The binder covers a patch of a Streptosporangiaceae transposase made of exposed strands, the loops around them and a short helical stretch. The surface mixes hydrophobic side chains with charged ones, and the binder is an antibody Fv.

Target sequence: MVTWHGPDGIQIDAITLDQRAVLKITQQINGRTYTLGYCRHPREVAVYVDLADLVEVIPFPQGHRLASRPS

Starting design: VH: EVQLVQSGPELKKPGASVKVSCKASGYSSTLGAINWVRQAPGQGLEWMGWIRSYDSEPTYADDFKGRFVFSLDTSVSTAYLQISSLKAEDTAVYYCERGRVLTNWGQGTLVTVSS VL: DIQVTQSPSSLSASVGDRVTITCITSTDVFYILNWYQQKPGKVPKLLISGAKNLRPGVPSRFSGSGSGTDFTLTISSLQPEDVATYYCLQDDAYPPTFGQGTKVEIK

Structure prediction before any mutation:
Amino acid sequence: MVTWHGPDGIQIDAITLDQRAVLKITQQINGRTYTLGYCRHPREVAVYVDLADLVEVIPFPQGHRLASRPS
Amino acid sequence: EVQLVQSGPELKKPGASVKVSCKASGYSSTLGAINWVRQAPGQGLEWMGWIRSYDSEPTYADDFKGRFVFSLDTSVSTAYLQISSLKAEDTAVYYCERGRVLTNWGQGTLVTVSS
Amino acid sequence: DIQVTQSPSSLSASVGDRVTITCITSTDVFYILNWYQQKPGKVPKLLISGAKNLRPGVPSRFSGSGSGTDFTLTISSLQPEDVATYYCLQDDAYPPTFGQGTKVEIK
């Protein structure tokens, strides 16, 4: 699963939902996670965040992480 | 909380131009994507288009290609809607909206076009 | 453009009634449909995003359901402050398109 973090608690996950590949957009507010919506195409993520602010989360074994640019 | 504050009402004659501003303020002053929505008196909401801050490329709905121009000034976190060659049917409230789910709407700008 | 047909165009109900508003899209928009409330003389306010996700601070009597082409906004117990026009918006394909609105009044 590929994950990006944005400002204001925004998170984007590449998932499969109802047999479709989609981007799920969530926001964490005061410890709660709210689903904001879905995008079918990466360019539509700009509806929610400035693409330049996104940081890709690349998991390493034992919890290490390396940020990278969105693909 | 980002707040969108729009410029005040405008009264114009047919053929004139108007420029509506939409300034983002608050603890996060980034513009993101700004949508423009029109509501003629007594009518429903009509999506006009949007402009993204990261590439400043506007996208217009078909009915708004031509006389309607979106622009950004990111140095002051402000989006603009310019309408040229105003017609009576352009009389409406014009709203800006940031990111559909990340912000409230601007308060609206009434543009009245009358002889 | 994706057509969005909202029904009814208007309704009148008593305080405490269950109110149901429907949006039907001409093409499958998955879950990518929002609901907005516009009280008289006020700006529109987002109530529900992604078909069913209630925005923070919106009363729990509001709920959304549906996917694909058929979507419903429900007010479980209508209150006087819910007098407004309600709009759905599909945001799956360009251009995003609003339903024509449903005016809700208290009788």

Every structure and verdict on binding here comes from computation, with no experiment behind it. Numbering runs sequentially along each chain. Each mutant is built on the current lead, at first the starting design, and compared with it.

## Mutant 1

The heavy-chain changes are alanine 33 to serine and serine 53 to glutamate; the light-chain changes are valine 29 to methionine and phenylalanine 30 to leucine. On the target, Ala33 grazes Ala46 and Val47, Ser53 hydrogen-bonds to Asp50, Val29 brushes Arg40, and Phe30 rests on Leu17, Arg20 and Val22.

The mutant underperforms badly in silico and has no reliable pose. Glutamate may repel target Asp50, and leucine offers less surface than a ring, but the four effects cannot be separated.

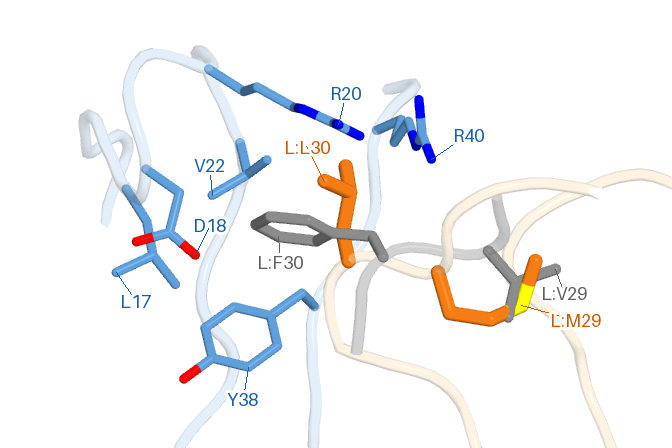
Light-chain phenylalanine 30 to leucine and valine 29 to methionine are overlaid on the earlier pose near target Leu17, Arg20, Val22 and Arg40, with old side chains gray, new ones orange and target residues blue. Here and below, any dashes link polar atoms that lie close in one sampled model; a bond that most other predictions lack is treated as absent in the text.

## Mutant 2

Heavy-chain alanine 33 to phenylalanine and valine 101 to proline join light-chain isoleucine 32 to phenylalanine. Ala33 skims target Ala46 and Val47, Val101 packs against target Leu36 and Tyr48, and Ile32 meets target Tyr38.

This combination underperforms in silico, with its placement uncertain. The rings may crowd the interface, or proline may distort CDR-H3.

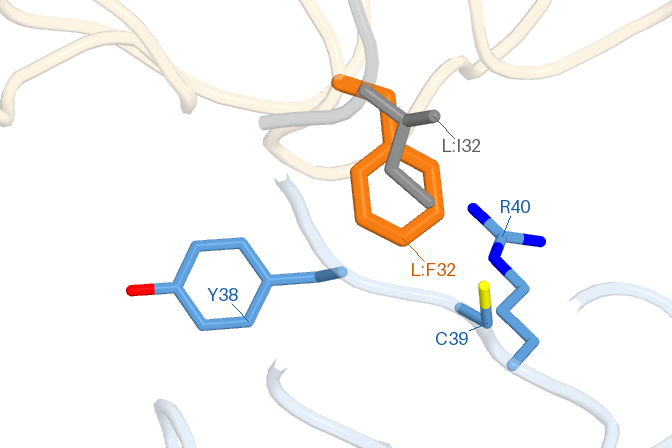
Light-chain isoleucine 32 to phenylalanine is shown with target Tyr38, Cys39 and Arg40.

## Mutant 3

The light-chain changes are serine 49 to tyrosine and leucine 54 to tyrosine. Framework residue Ser49 lies against target Leu36 and hydrogen-bonds to its backbone, while Leu54 just reaches target Tyr34.

In silico, the pair underperforms. No dependable pose emerges, perhaps because tyrosine cannot fit where serine approaches the strand so closely.

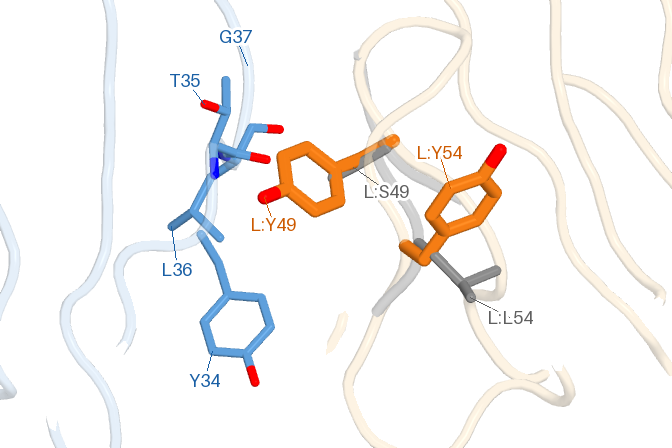
Light-chain serine 49 to tyrosine and leucine 54 to tyrosine are overlaid on the earlier pose beside target Tyr34 through Gly37.

## Mutant 4

Light-chain aspartate 28 to lysine accompanies light-chain leucine 54 to lysine. Asp28 forms a salt bridge with target Arg20 and a backbone hydrogen bond to target Arg40; Leu54 grazes target Tyr34.

The mutant falls far behind in silico and cannot be placed with confidence. A positive charge facing two arginines is the likely problem, though Lys54 may contribute.

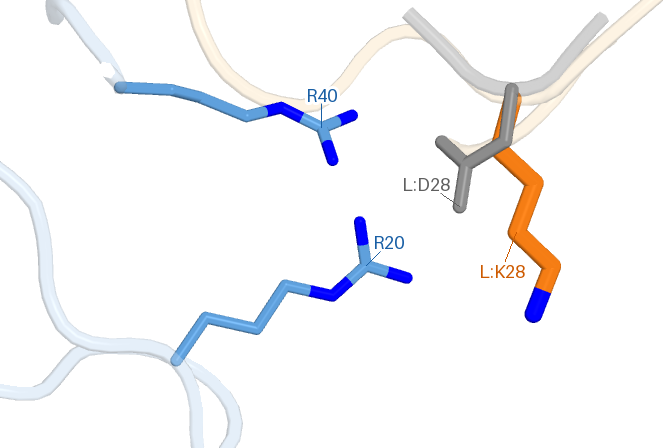
Light-chain aspartate 28 to lysine is overlaid on the earlier pose near target Arg20 and Arg40.

## Mutant 5

The only change is light-chain arginine 55 to methionine. The arginine makes marginal contact with target Gln27 and Leu36.

It outperforms in silico and becomes the current lead. Methionine only brushes target Tyr34 and Thr35. Light-chain Ser49 shifts its hydrogen bond to the target Thr35 backbone, and heavy-chain Leu102 leaves target Ile10. These contacts do not explain the gain; removing an unpaired charge from the interface might.

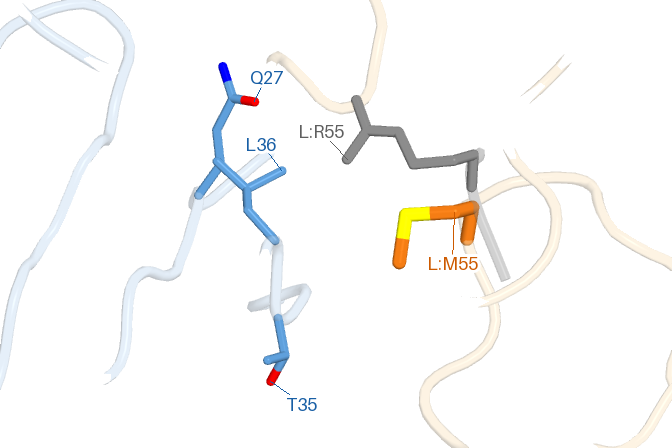
Light-chain arginine 55 to methionine is shown with target Gln27, Thr35 and Leu36.

## Mutant 6

Heavy-chain glycine 99 to isoleucine comes with light-chain serine 49 to glutamate. Gly99 lightly touches target Leu36, Val47 and Tyr48; Ser49 bonds to the target Thr35 backbone and packs on Leu36.

The result underperforms in silico, without a trustworthy pose. Both changes add bulk where room is probably scarce.

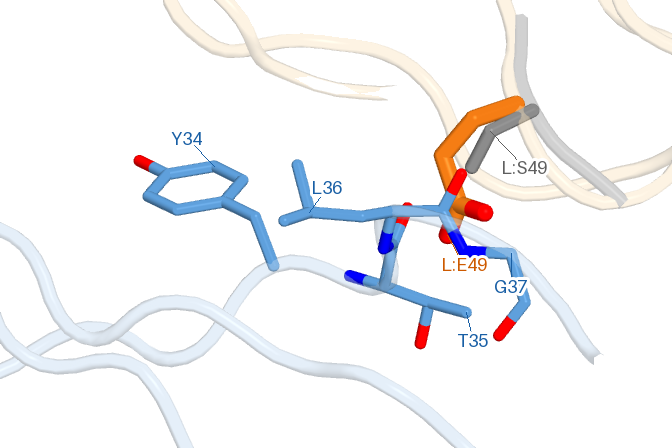
Light-chain serine 49 to glutamate is overlaid on the earlier pose beside target Tyr34 through Gly37.

## Mutant 7

Light-chain valine 29 to leucine alters a residue that hardly reaches target Arg40.

This single change underperforms by a wide margin in silico and leaves the pose unresolved. Valine may support the shape of CDR-L1, which would also fit the result with methionine in mutant 1.

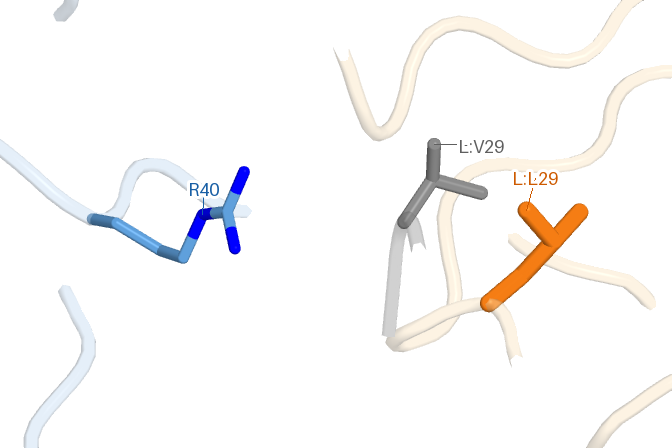
Light-chain valine 29 to leucine is shown with target Arg40.

## Mutant 8

The change is heavy-chain tyrosine 54 to glutamine. In the current lead, the ring only skims target Asp50 and Leu51.

The two designs are about level in silico, so the lead stays. Glutamine grazes the same residues and target Ala46, suggesting that the ring contributes little.

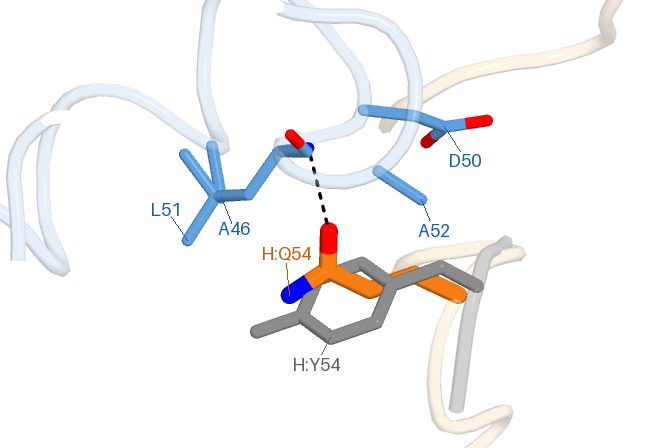
Heavy-chain tyrosine 54 to glutamine is shown with target Ala46, Asp50, Leu51 and Ala52.

## Mutant 9

Heavy-chain tyrosine 54 to glutamate is paired with light-chain serine 49 to asparagine. Tyr54 skims target Asp50 and Leu51, and Ser49 sits against target Thr35 and Leu36.

The mutant underperforms in silico. Asn49 hydrogen-bonds to the backbone of target Thr35, Leu36 and Gly37, but Glu54 holds no stable contact and heavy-chain Ala33 leaves target Val47. Repulsion from target Asp50 may outweigh the added bonds.

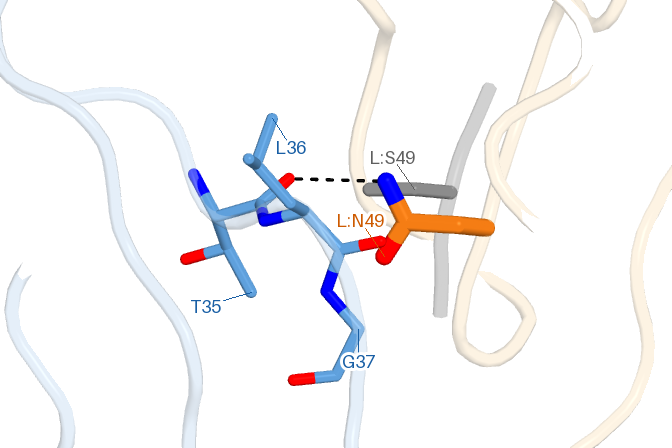
Light-chain serine 49 to asparagine is shown with target Thr35, Leu36 and Gly37.

## Mutant 10

Heavy-chain tyrosine 54 to glutamine returns, with light-chain isoleucine 32 to asparagine and methionine 55 to threonine. On the target, Tyr54 grazes Asp50 and Leu51, Ile32 packs on Tyr38, and Met55 brushes Tyr34 and Thr35.

Together they outperform in silico, and all three carry forward. In a shifted pose, Asn32 still packs on target Tyr38 and now hydrogen-bonds to its backbone, while Thr55 settles against target Tyr34. Gln54 has no lasting contact, and light-chain Asp28 loses its salt bridge. Since glutamine alone made little difference, the light-chain changes probably matter more.

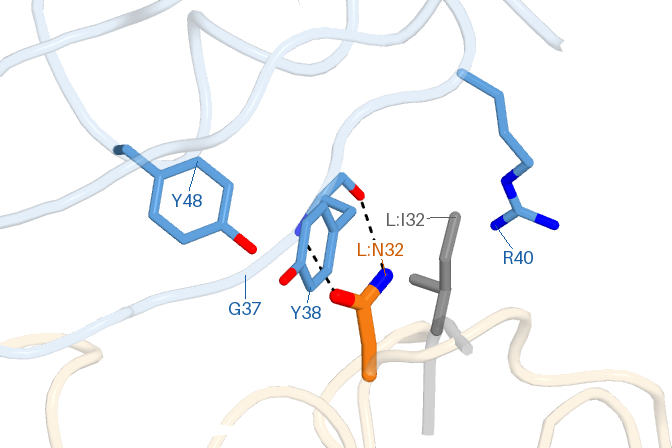
Light-chain isoleucine 32 to asparagine is shown with target Gly37, Tyr38, Arg40 and Tyr48.

## Mutant 11

The heavy-chain changes are leucine 31 to asparagine and leucine 102 to glutamate; the light-chain changes are asparagine 53 to aspartate and proline 96 to tyrosine. Only Asn53 has steady contacts, packing on target Thr35 and hydrogen-bonding to target Tyr38.

This set outperforms in silico and takes over as the current lead. The pose moves again. Asn31 packs around target Pro7, Val49 and Asp50, bonding to the Asp50 backbone and to target Asp53. Glu102 hydrogen-bonds to target Gln27 and lies against Ile29. Light-chain Asp53 bonds to target Thr35, and Tyr96 grazes target Val47. Replacing idle leucines with polar partners plausibly helps, though no change is tested alone.

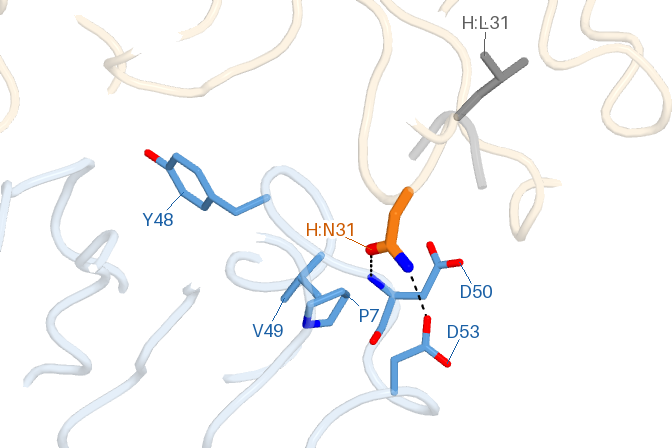
Heavy-chain leucine 31 to asparagine is shown near target Pro7, Tyr48, Val49, Asp50 and Asp53, with the old binder laid onto the new pose.

## Mutant 12

Heavy-chain glutamine 54 to histidine replaces a side chain in faint contact with target Ala46 and Asp50.

In silico it roughly ties with the current lead and is not kept. Histidine hydrogen-bonds to target Asp50, but a bond at the rim may be worth little more than the bonds to water it replaces.

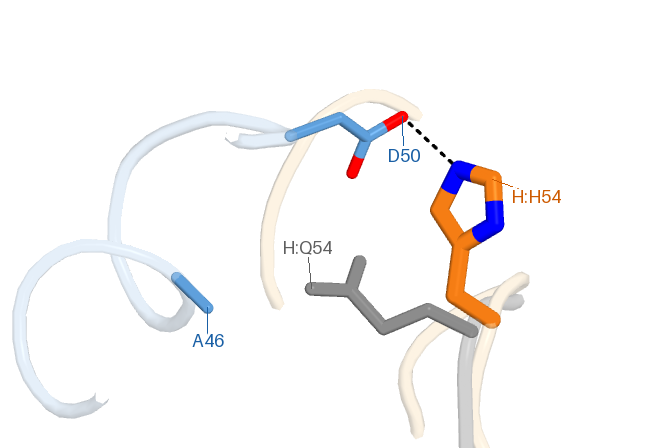
Heavy-chain glutamine 54 to histidine is shown with target Ala46 and Asp50.

## Mutant 13

Heavy-chain arginine 98 to glycine joins light-chain phenylalanine 30 to valine, glycine 50 to asparagine and leucine 54 to asparagine. On the target, Arg98 pairs with Asp8, Phe30 covers Leu17, Arg20, Val22 and Tyr38, Gly50 grazes Thr35 and Tyr38, and Leu54 brushes Tyr34.

The mutant underperforms heavily in silico. The pose shifts, the Asp8 salt bridge disappears and heavy-chain Asn31 loses hydrogen bonds. Val30 reaches only target Tyr38 and Arg40. Asn50 gains a bond to the target Thr35 backbone, apparently too little to offset these losses.

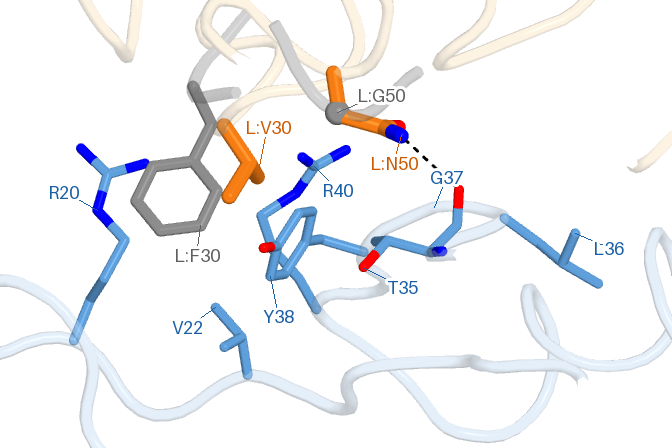
Light-chain phenylalanine 30 to valine and glycine 50 to asparagine are shown with target Arg20, Val22, Thr35, Tyr38 and Arg40.

## Mutant 14

Heavy-chain proline 58 to threonine accompanies light-chain leucine 54 to glycine. Pro58 has no consistent target contact, and Leu54 skims target Tyr34.

The pair outperforms in silico, giving a new current lead. Neither position gains contacts. Heavy-chain Gln54 now packs on target Asp50, while heavy-chain Asn31 leaves target Val49. The contacts offer no clear explanation, though the loops may have more freedom to settle.

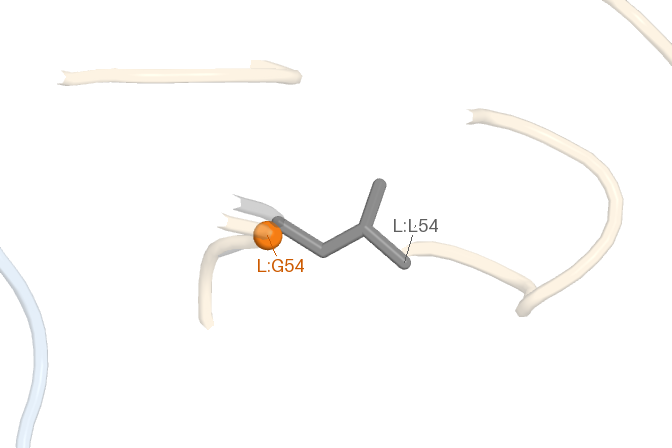
Light-chain leucine 54 to glycine is shown, with no target residue close enough to draw.

## Mutant 15

Heavy-chain alanine 33 to leucine and glutamine 54 to lysine come with light-chain tyrosine 31 to lysine. Ala33 packs on target Val47, and their backbones hydrogen-bond. Gln54 bonds to the target Ala46 backbone and touches Asp50. Tyr31 lies against target Leu17, Asp18 and Tyr38, bonding to Asp18.

A large drop in silico leaves the current lead in place. Lys54 and Lys31 form salt bridges with target Asp50 and Asp18, respectively. However, both hydrogen bonds to the helix backbone vanish, as does packing by heavy-chain Trp50, Arg52 and Arg100. The new charge pairs seem not to repay the poorer fit.

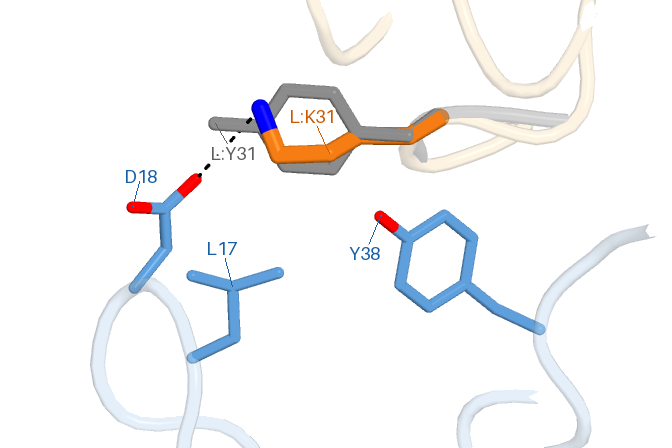
Light-chain tyrosine 31 to lysine is shown with target Leu17, Asp18 and Tyr38.

## The final design

Mutant 14 is the best overall. It far outperforms the starting design in silico and has a confidently predicted interface.

Final design: VH: EVQLVQSGPELKKPGASVKVSCKASGYSSTNGAINWVRQAPGQGLEWMGWIRSQDSETTYADDFKGRFVFSLDTSVSTAYLQISSLKAEDTAVYYCERGRVETNWGQGTLVTVSS VL: DIQVTQSPSSLSASVGDRVTITCITSTDVFYNLNWYQQKPGKVPKLLISGAKDGTPGVPSRFSGSGSGTDFTLTISSLQPEDVATYYCLQDDAYPYTFGQGTKVEIK

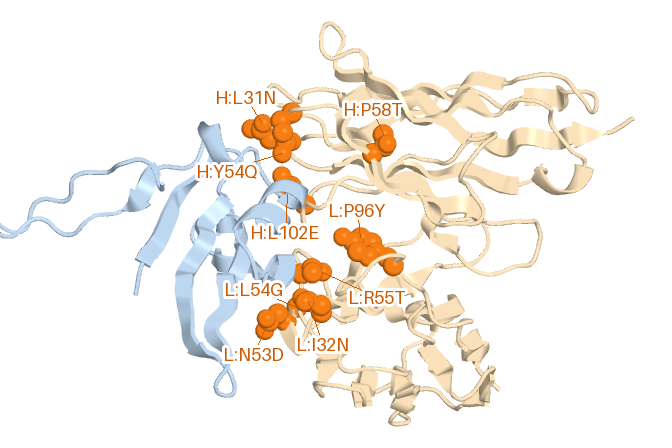
The final complex shows the target in pale blue and the binder in pale orange, with side chains that differ from the start as orange spheres.

## What the target wants

Along the target's strands, the predictions favor aromatic light-chain Phe30 and Tyr31 over Leu17, Val22 and Tyr38. They also favor compact polar residues: light-chain Asn32 and Ser49 bond to the exposed backbone, and light-chain Asp53 to target Thr35. Heavy-chain Val101 covers target Tyr34 and Leu36, while heavy-chain Glu102 bonds to target Gln27. At the helix, small heavy-chain Ala33 and aromatic Trp50 meet target Val47.

The favored design also matches charges. Light-chain Asp28 and Asp92 pair with target Arg20 and Arg40, and heavy-chain Arg98 and Arg100 with target Asp8. Heavy-chain position 54 tolerates several uncharged side chains.

The clearest thing to avoid is enlarging light-chain Val29, and light-chain position 55 does better without arginine. Evidence from combined changes also argues against bulk at heavy-chain 33 or light-chain 49, losing the CDR-L1 rings, and placing like charges face to face. An added hydrogen bond or salt bridge does not by itself ensure better predicted binding.